Client: The target is a DUF86 domain-containing protein from Sphingobium.

Target: MRIADRDANRLELILQLIADIERRLATMTIEMFLADRDERDLTAYRLATIGEETRQLSDALKNRHDLPWIQIYGMRNVVFHDYVSVDPDLIWGVAKSRLAALEAMCRAELDQHPS

Starting minibinder: MISKEEALAEILAIMKSPDAGDREFGFFLYNLFKGIMEGDKMTKAHKKEAKEEAAKHPKYGDFAESLFELLLYVQENR

Predicted structure:
């Protein structure tokens, strides 16, 4: 499989996960989120998957964009934090406010590189 | 040069700070540290992001500089 095909597959998965997070959280307050362990676990899983898929994107793709890559990759650490408990407020904050730039990048790349 | 163990200990201490901004910065440093230890590359974009984030937390400036030196050394010697 070509590098561009692998990138496209990852971009599509990232967009799907972002949309899934946004759909689940659209009518939820932070208080509802903190009270619902299933939603916290599901959102953390989706964020962690987004972080790892983004890390695996090609260097050529990443070099085209000025994104906060360390913070984006770091989403993979929200599920299994080796030395401290994951802060539920961090999960909420990332999910509600830090995905828009990544989403825009994914859409721009897929528009420029249709299969 | 600061050791990996000393760097991690300080990062974890920052992540336990009573100040929320410090805890967020500590998590940023942890993500950077773990990424390099797992084989990620300190790219031009990563260096820019780390410099910008460290500038927001001047009380950790000396530590951040020591940490970046360690991480570049680790990258070059693996």
């Amino acid at each position: 499989m070509r590098i561009a095909d692998r990138d496209a597959n990852r971009l599509e998965l990232i967009l799907q996960l972002i949309a899934d997070i946004e759909r689940r959280l659209a009518t939820m307050t932070i208080e509802m989120f903190l009270a619902d362990r299933d939603e916290r676990d599901l959102t953390a899983y989706r964020l962690a998957t987004i972080g790892e898929e983004t890390r695996q994107l090609s260097d050529a793709l990443k070099n085209r964009h000025d994104l906060p890559w360390i913070q984006i990759y770091g989403m993979r650490n929200v599920v299994f934090h080796d030395y401290v408990s994951v802060d539920p407020d961090l999960i909420w904050g990332v999910a509600k406010s830090r995905l828009a730039a990544l989403e825009a990048m994914c859409r721009a790349e897929l528009d420029q590189h249709p299969s | 040069m600061i050791s990996k163990e000393e760097a991690l200990a300080e990062i974890l201490a920052i992540m336990k700070s009573p100040d929320a901004g410090d805890r967020e910065f500590g998590f940023f440093l942890y993500n950077l540290f773990k990424g390099i230890m797992e084989g990620d590359k300190m790219t031009k974009a990563h260096k820019k992001e780390a410099k910008e984030e460290a500038a927001k937390h001047p009380k950790y400036g000396d530590f951040a500089e020591s940490l970046f030196e360690l991480l570049l050394y680790v990258q070059e010697n693996r």

Consultant: All structures and binding effects here are predicted, not measured.

Client: The first round changes the binder's L to R at position 8 and Y to N at position 30. Both touch target Y83, and Y30 also meets target N77, H81 and D82. Is that harmful or helpful?

Consultant: Neither, apparently: predicted binding is similar, so the starting design stays. N30 hydrogen-bonds to target Y83, perhaps offsetting lost packing.

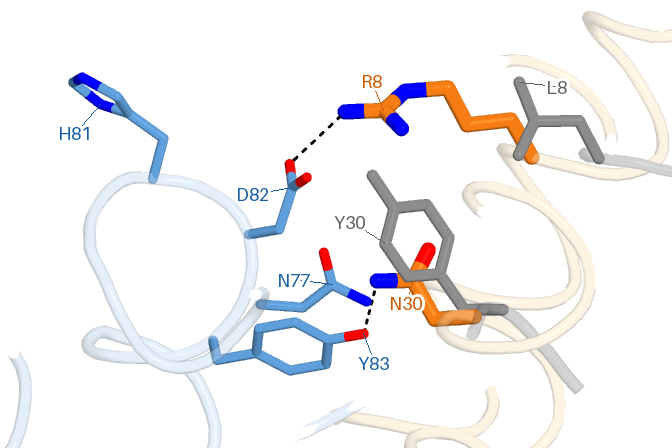
Substitutions at positions 8 (L to R) and 30 (Y to N) near target D82 and Y83, with old side chains gray, new ones orange and target residues blue. Here and below, any dashes link polar atoms that lie close in one sampled model; the text counts only contacts that most of the models share.

Client: Next come H to T at position 46, which rests against target I70, and A to V at position 50, which grazes it. Might this variant bind more poorly?

Consultant: No; it is expected to bind better, and becomes the best design so far. The contacts hardly change and don't explain the gain.

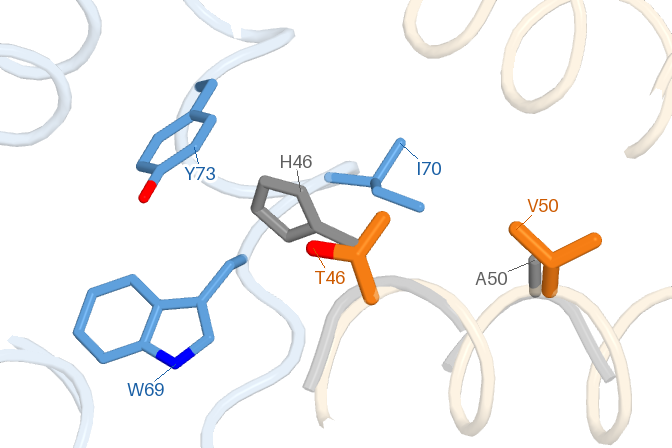
Positions 46 (H to T) and 50 (A to V) near target I70.

Client: What consequence do N to I at position 31 and E to W at position 49 have? N31 hydrogen-bonds to target N77, and E49 to the target's W69–Q71 backbone.

Consultant: Predicted binding becomes weaker. The binder shifts, and both replacements lie against target Q71, probably a poor trade for those hydrogen bonds.

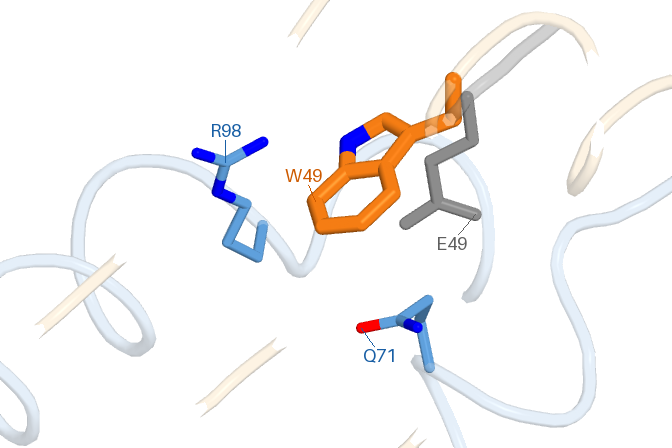
E to W at position 49 near target Q71, with the old binder overlaid on the new pose.

Client: Are Y to Q at position 30 and N to R at position 31 harmful or helpful? Both originals contact target N77.

Consultant: Harmful, the predictions say. The binder moves, Q30 finds no lasting partner and R31 only brushes the target. Losing the hold on N77 may be responsible.

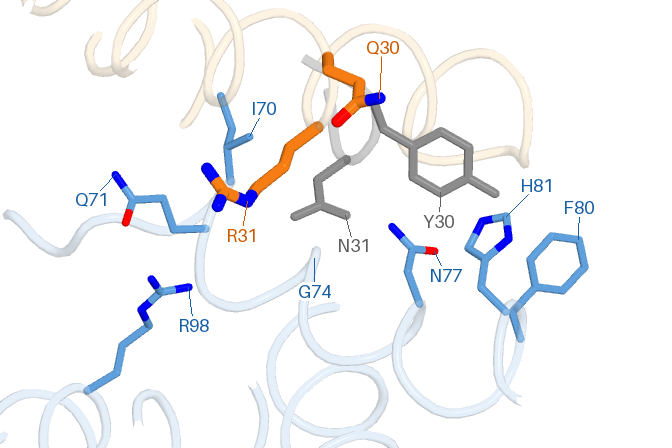
Positions 30 (Y to Q) and 31 (N to R) near target Q71 and N77.

Client: Might D to Y at position 40, with Q to E at position 75, weaken binding? D40, in a loop, forms salt bridges with target R55 and R76; Q75 has no stable contact.

Consultant: No; far better binding is expected, and both are kept. In a shifted pose, Y40 hydrogen-bonds to target R55 and packs against it, I70 and Y73. A ring with a polar tip plausibly suits this mixed patch, though E75, still out of contact, may contribute.

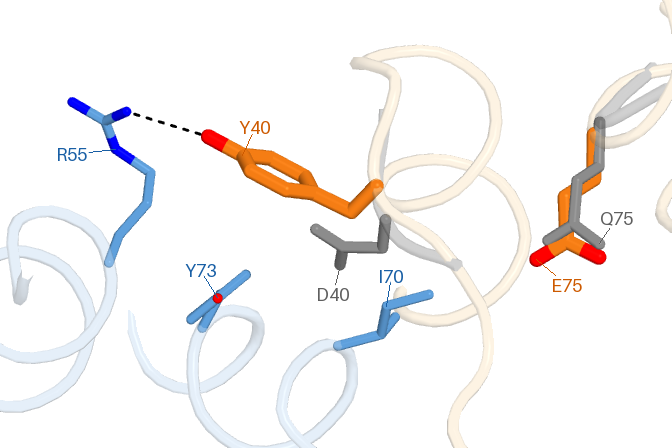
Positions 40 (D to Y) and 75 (Q to E) with target R55, I70 and Y73, the old binder overlaid on the new pose.

Client: What follows from N to Q at position 31 and L to I at position 32? N31 bonds to target N77, while L32 skims target I70 and Q71.

Consultant: Modelled binding becomes much weaker. I32 meets target Q71, and Q31 bonds to the target's G74 backbone instead, suggesting the longer amide overshoots N77.

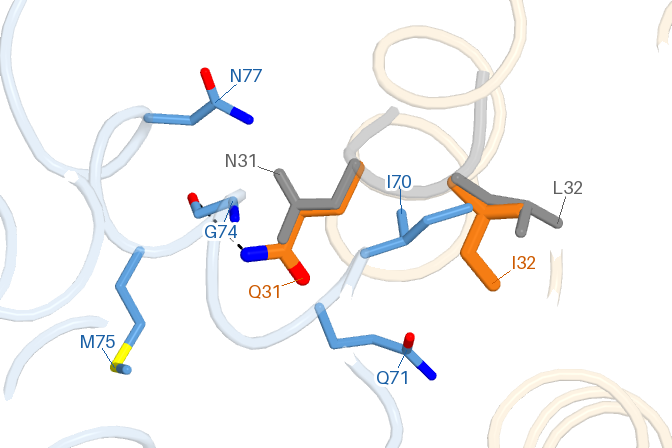
Positions 31 (N to Q) and 32 (L to I) near target Q71, G74 and N77.

Client: Are L to F at position 12 and A to P at position 45 harmful or helpful? L12 touches target V84; A45 nestles against the target's D66–P68 loop, bonding to D66 through its backbone.

Consultant: Very harmful, by prediction. No reliable bound arrangement emerges. Proline lacks a backbone hydrogen to donate and might break that bond, but F12 could also be responsible.

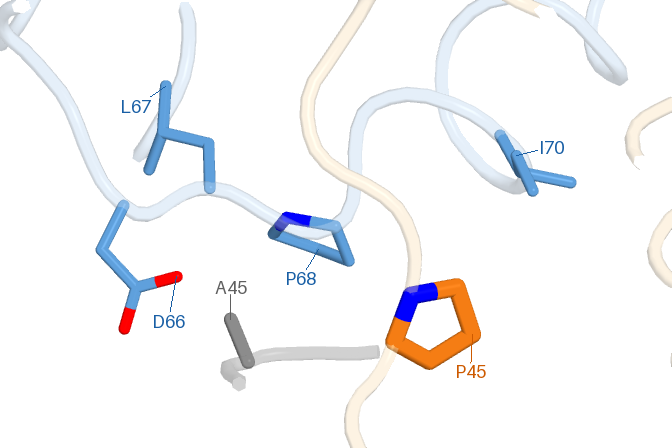
A to P at position 45 near target D66–P68, with the variant overlaid on the earlier pose.

Client: Might G to F at position 35 and K to H at position 44 weaken binding? G35 grazes target I70, and K44's backbone bonds to target D66.

Consultant: Yes, much poorer binding is expected. H44 loses contact, and F35 reaches target Y73, possibly crowding binder I36 and Y40 off I70.

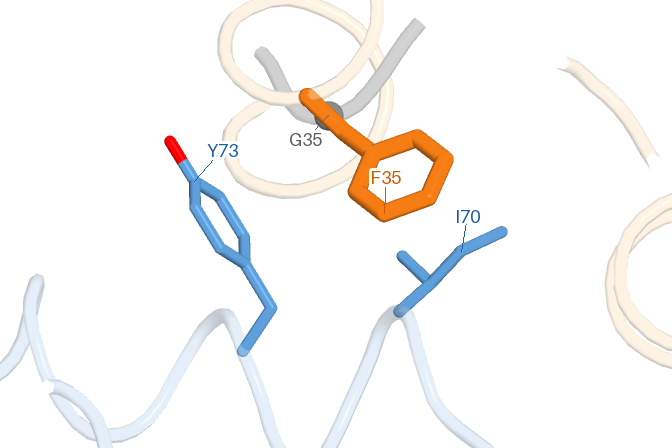
G to F at position 35 near target I70 and Y73.

Client: What consequence do K to R at position 16 and I to L at position 36 have? K16 brushes target Y83 and V84; I36 leans on target I70.

Consultant: Essentially none for predicted binding, so neither is kept. R16 and L36 touch the target lightly, and both conserve their chemistry, which may explain the tolerance.

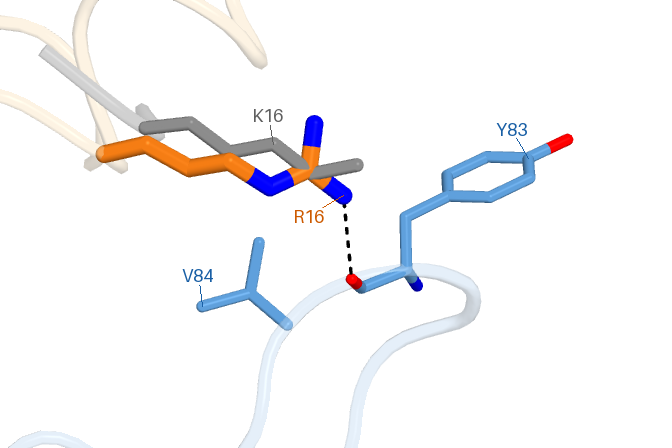
K to R at position 16 near target Y83 and V84.

Client: Take G to S at position 35, I to L at position 36 and K to I at position 41. All three originals border target I70, I36 most closely. Harmful or helpful?

Consultant: Strongly harmful, as modelled. L36 and I41 make no lasting contact, and binder Y40 loses target R55. Since L36 is tolerated in the previous round, suspicion falls on S35, I41 or the combination.

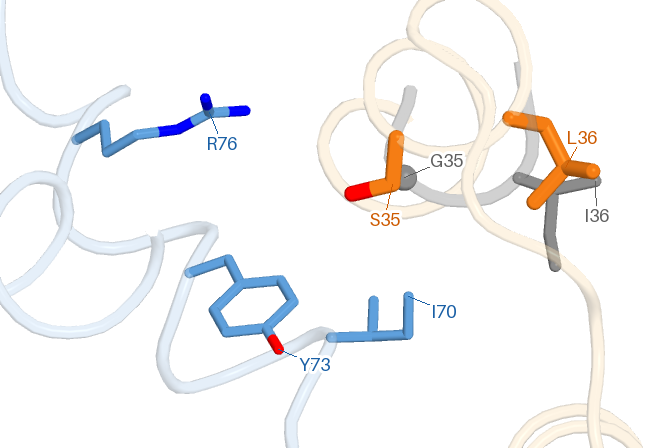
Positions 35 (G to S) and 36 (I to L) near target I70 and Y73.

Client: Might E to L at position 24, which touches target L90, and G to N at position 35, beside target I70, weaken binding?

Consultant: Yes, a large loss is expected. L24 keeps L90 and N35 bonds to target R76, but binder I36 and Y40 leave I70. Position 35 may have little room for a side chain.

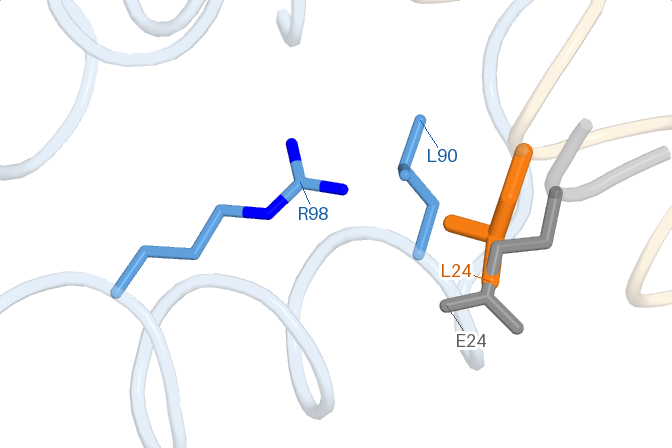
E to L at position 24 near target L90 and R98.

Client: What follows from E to A at position 24 and T to I at position 43? E24 meets target L90, and T43 hydrogen-bonds to the target's L67 backbone.

Consultant: Computed binding becomes far weaker. The binder shifts, A24 loses contact, and I43 settles against target D59, K62 and N63. Threonine's hydroxyl probably helps anchor the binder's loop.

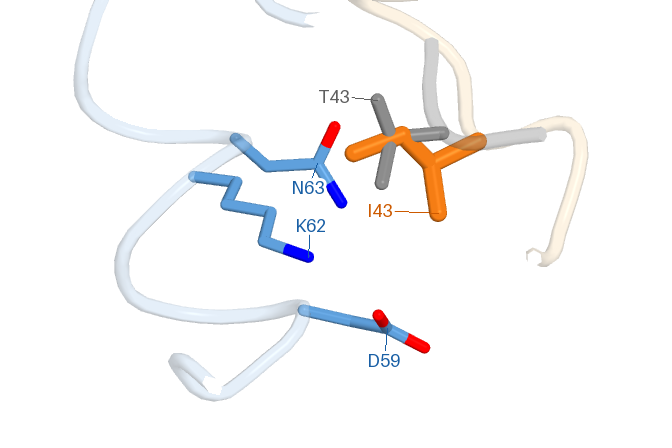
T to I at position 43 near target D59, K62 and N63, with the old binder overlaid on the new pose.

Client: Are E to M at position 24, K to T at position 34 and K to A at position 48 harmful or helpful? Only E24 has a steady partner, target L90.

Consultant: Helpful, by prediction; all three join the best design so far. M24 spans target L90 and G93, T34 grazes target N77, and A48 touches nothing. Flexible, nonpolar methionine may suit that surface, though its effect isn't isolated.

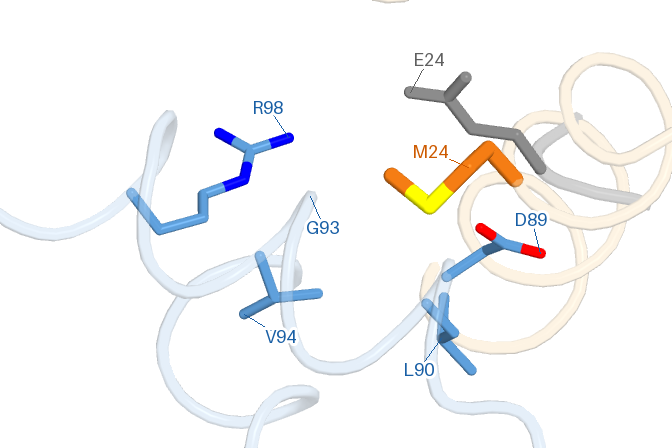
E to M at position 24 near target L90 and G93.

Client: Might K to T at position 44 and E to R at position 49 weaken binding? K44's backbone bonds to target D66; E49 now touches target P68 and forms a salt bridge with target R98.

Consultant: Yes, much poorer binding is expected. T44 preserves the backbone bond, so the likelier cause is repulsion between R49 and R98.

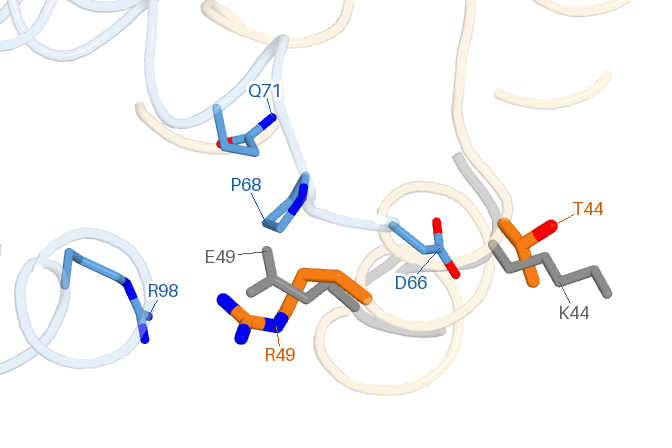
Positions 44 (K to T) and 49 (E to R) near target D66 and R98.

Client: What consequence do A to L at position 45 and E to D at position 49 have? A45 sits on the target's D66–P68 loop, and E49 pairs with target R98.

Consultant: Predicted binding falls sharply. D49 seems too short for the salt bridge. L45 still touches the loop, but binder T43 and K44 lose their bonds there, perhaps through crowding.

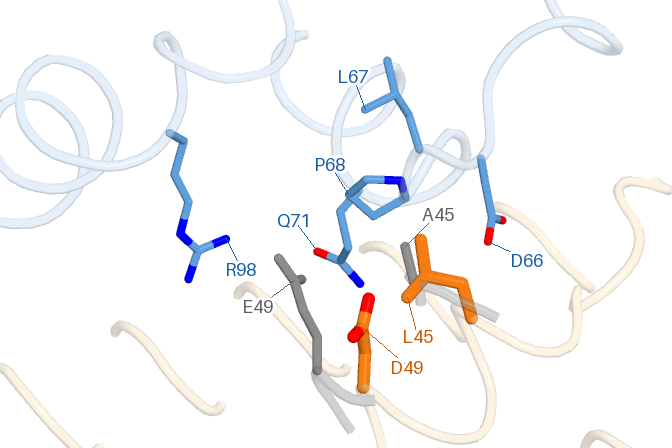
Positions 45 (A to L) and 49 (E to D) near target D66–P68 and R98.

Client: Are Y to I at position 40 and A to I at position 45 harmful or helpful? Y40 holds target R55, I70 and Y73, and A45 that same loop.

Consultant: Harmful, as computed. I40 keeps I70 and Y73 but loses R55, while I45 touches the loop without bonding to D66. Both losses may matter.

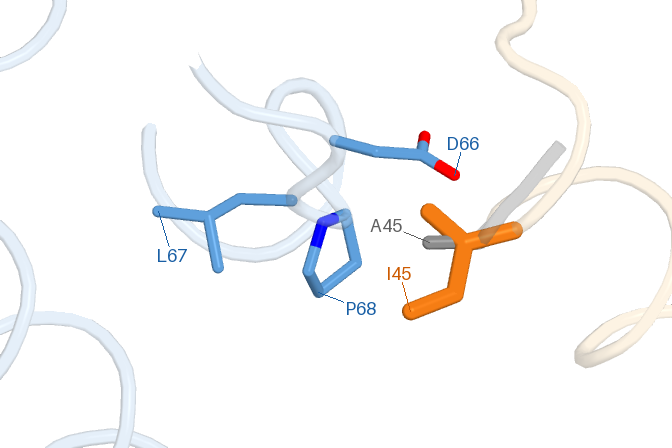
A to I at position 45 near target D66–P68.

Client: Might F to N at position 28, against target Q71, and T to Y at position 43, bonded to target L67, weaken binding?

Consultant: Yes, far poorer binding is expected. N28 adds a bond to target R98, but Y43 trades its bond for contact with target K62 and W69. Binder Y40 and K44 also lose hydrogen bonds, suggesting a disturbed loop.

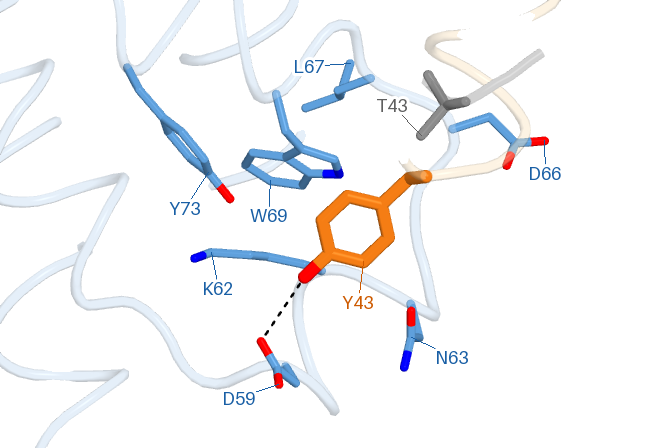
T to Y at position 43 near target K62, L67 and W69.

Client: What follows from A to K at position 20, F to I at position 27 and Y to F at position 40? On the target, A20 touches D89, F27 covers N77, V78, L90 and V94, and Y40 bonds to R55.

Consultant: Modelled binding becomes much weaker. K20 only skims the target, I27 moves to target Y83 and V86, and F40 lacks the hydroxyl for R55. Vacating F27's largely nonpolar patch is probably costly.

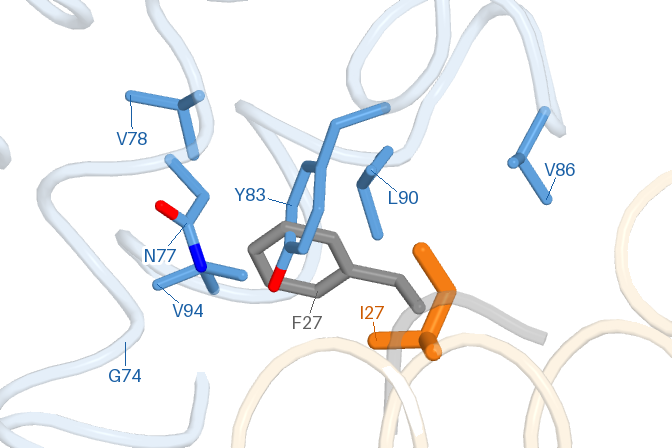
F to I at position 27 near target V78, Y83, V86 and L90.

Client: Which design is best overall?

Consultant: The one combining rounds two, five and thirteen, predicted to bind far better than the start: MISKEEALAEILAIMKSPDAGDRMFGFFLYNLFTGIMEGYKMTKATKAEVKEEAAKHPKYGDFAESLFELLLYVEENR

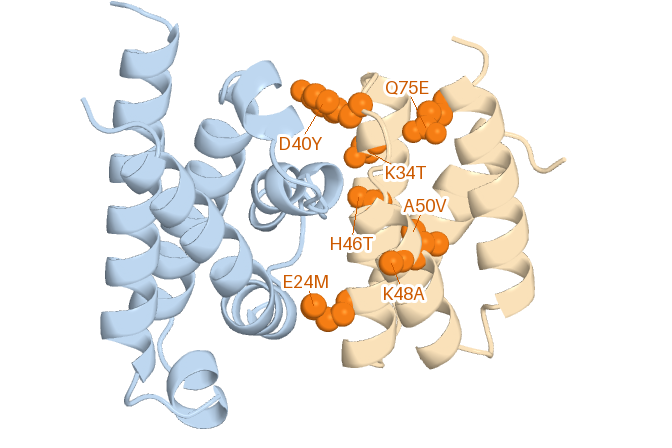
The final complex, with the target pale blue, the binder pale orange and substituted side chains as orange spheres.

Client: What does this target want from a binder?

Consultant: Substitutions come in groups, so individual roles are inferred. Along the binder's second helix, the predictions favor nonpolar M24 and aromatic F27 around target L90, a short amide at 31 for target N77, and glycine at 35. Beyond it, they favor tyrosine at 40 against target R55, I70 and Y73, with threonine at 43 and alanine at 45 fitting the target's D66–P68 loop. Complementary charges complete the interface: binder R23 with target D87 and D89, binder E38 with target R76, and binder E49 with target R98.

They disfavor added bulk at 31, 35, 43 or 45, losing the hydroxyl at 40, and shortening the side chain or reversing the charge at 49.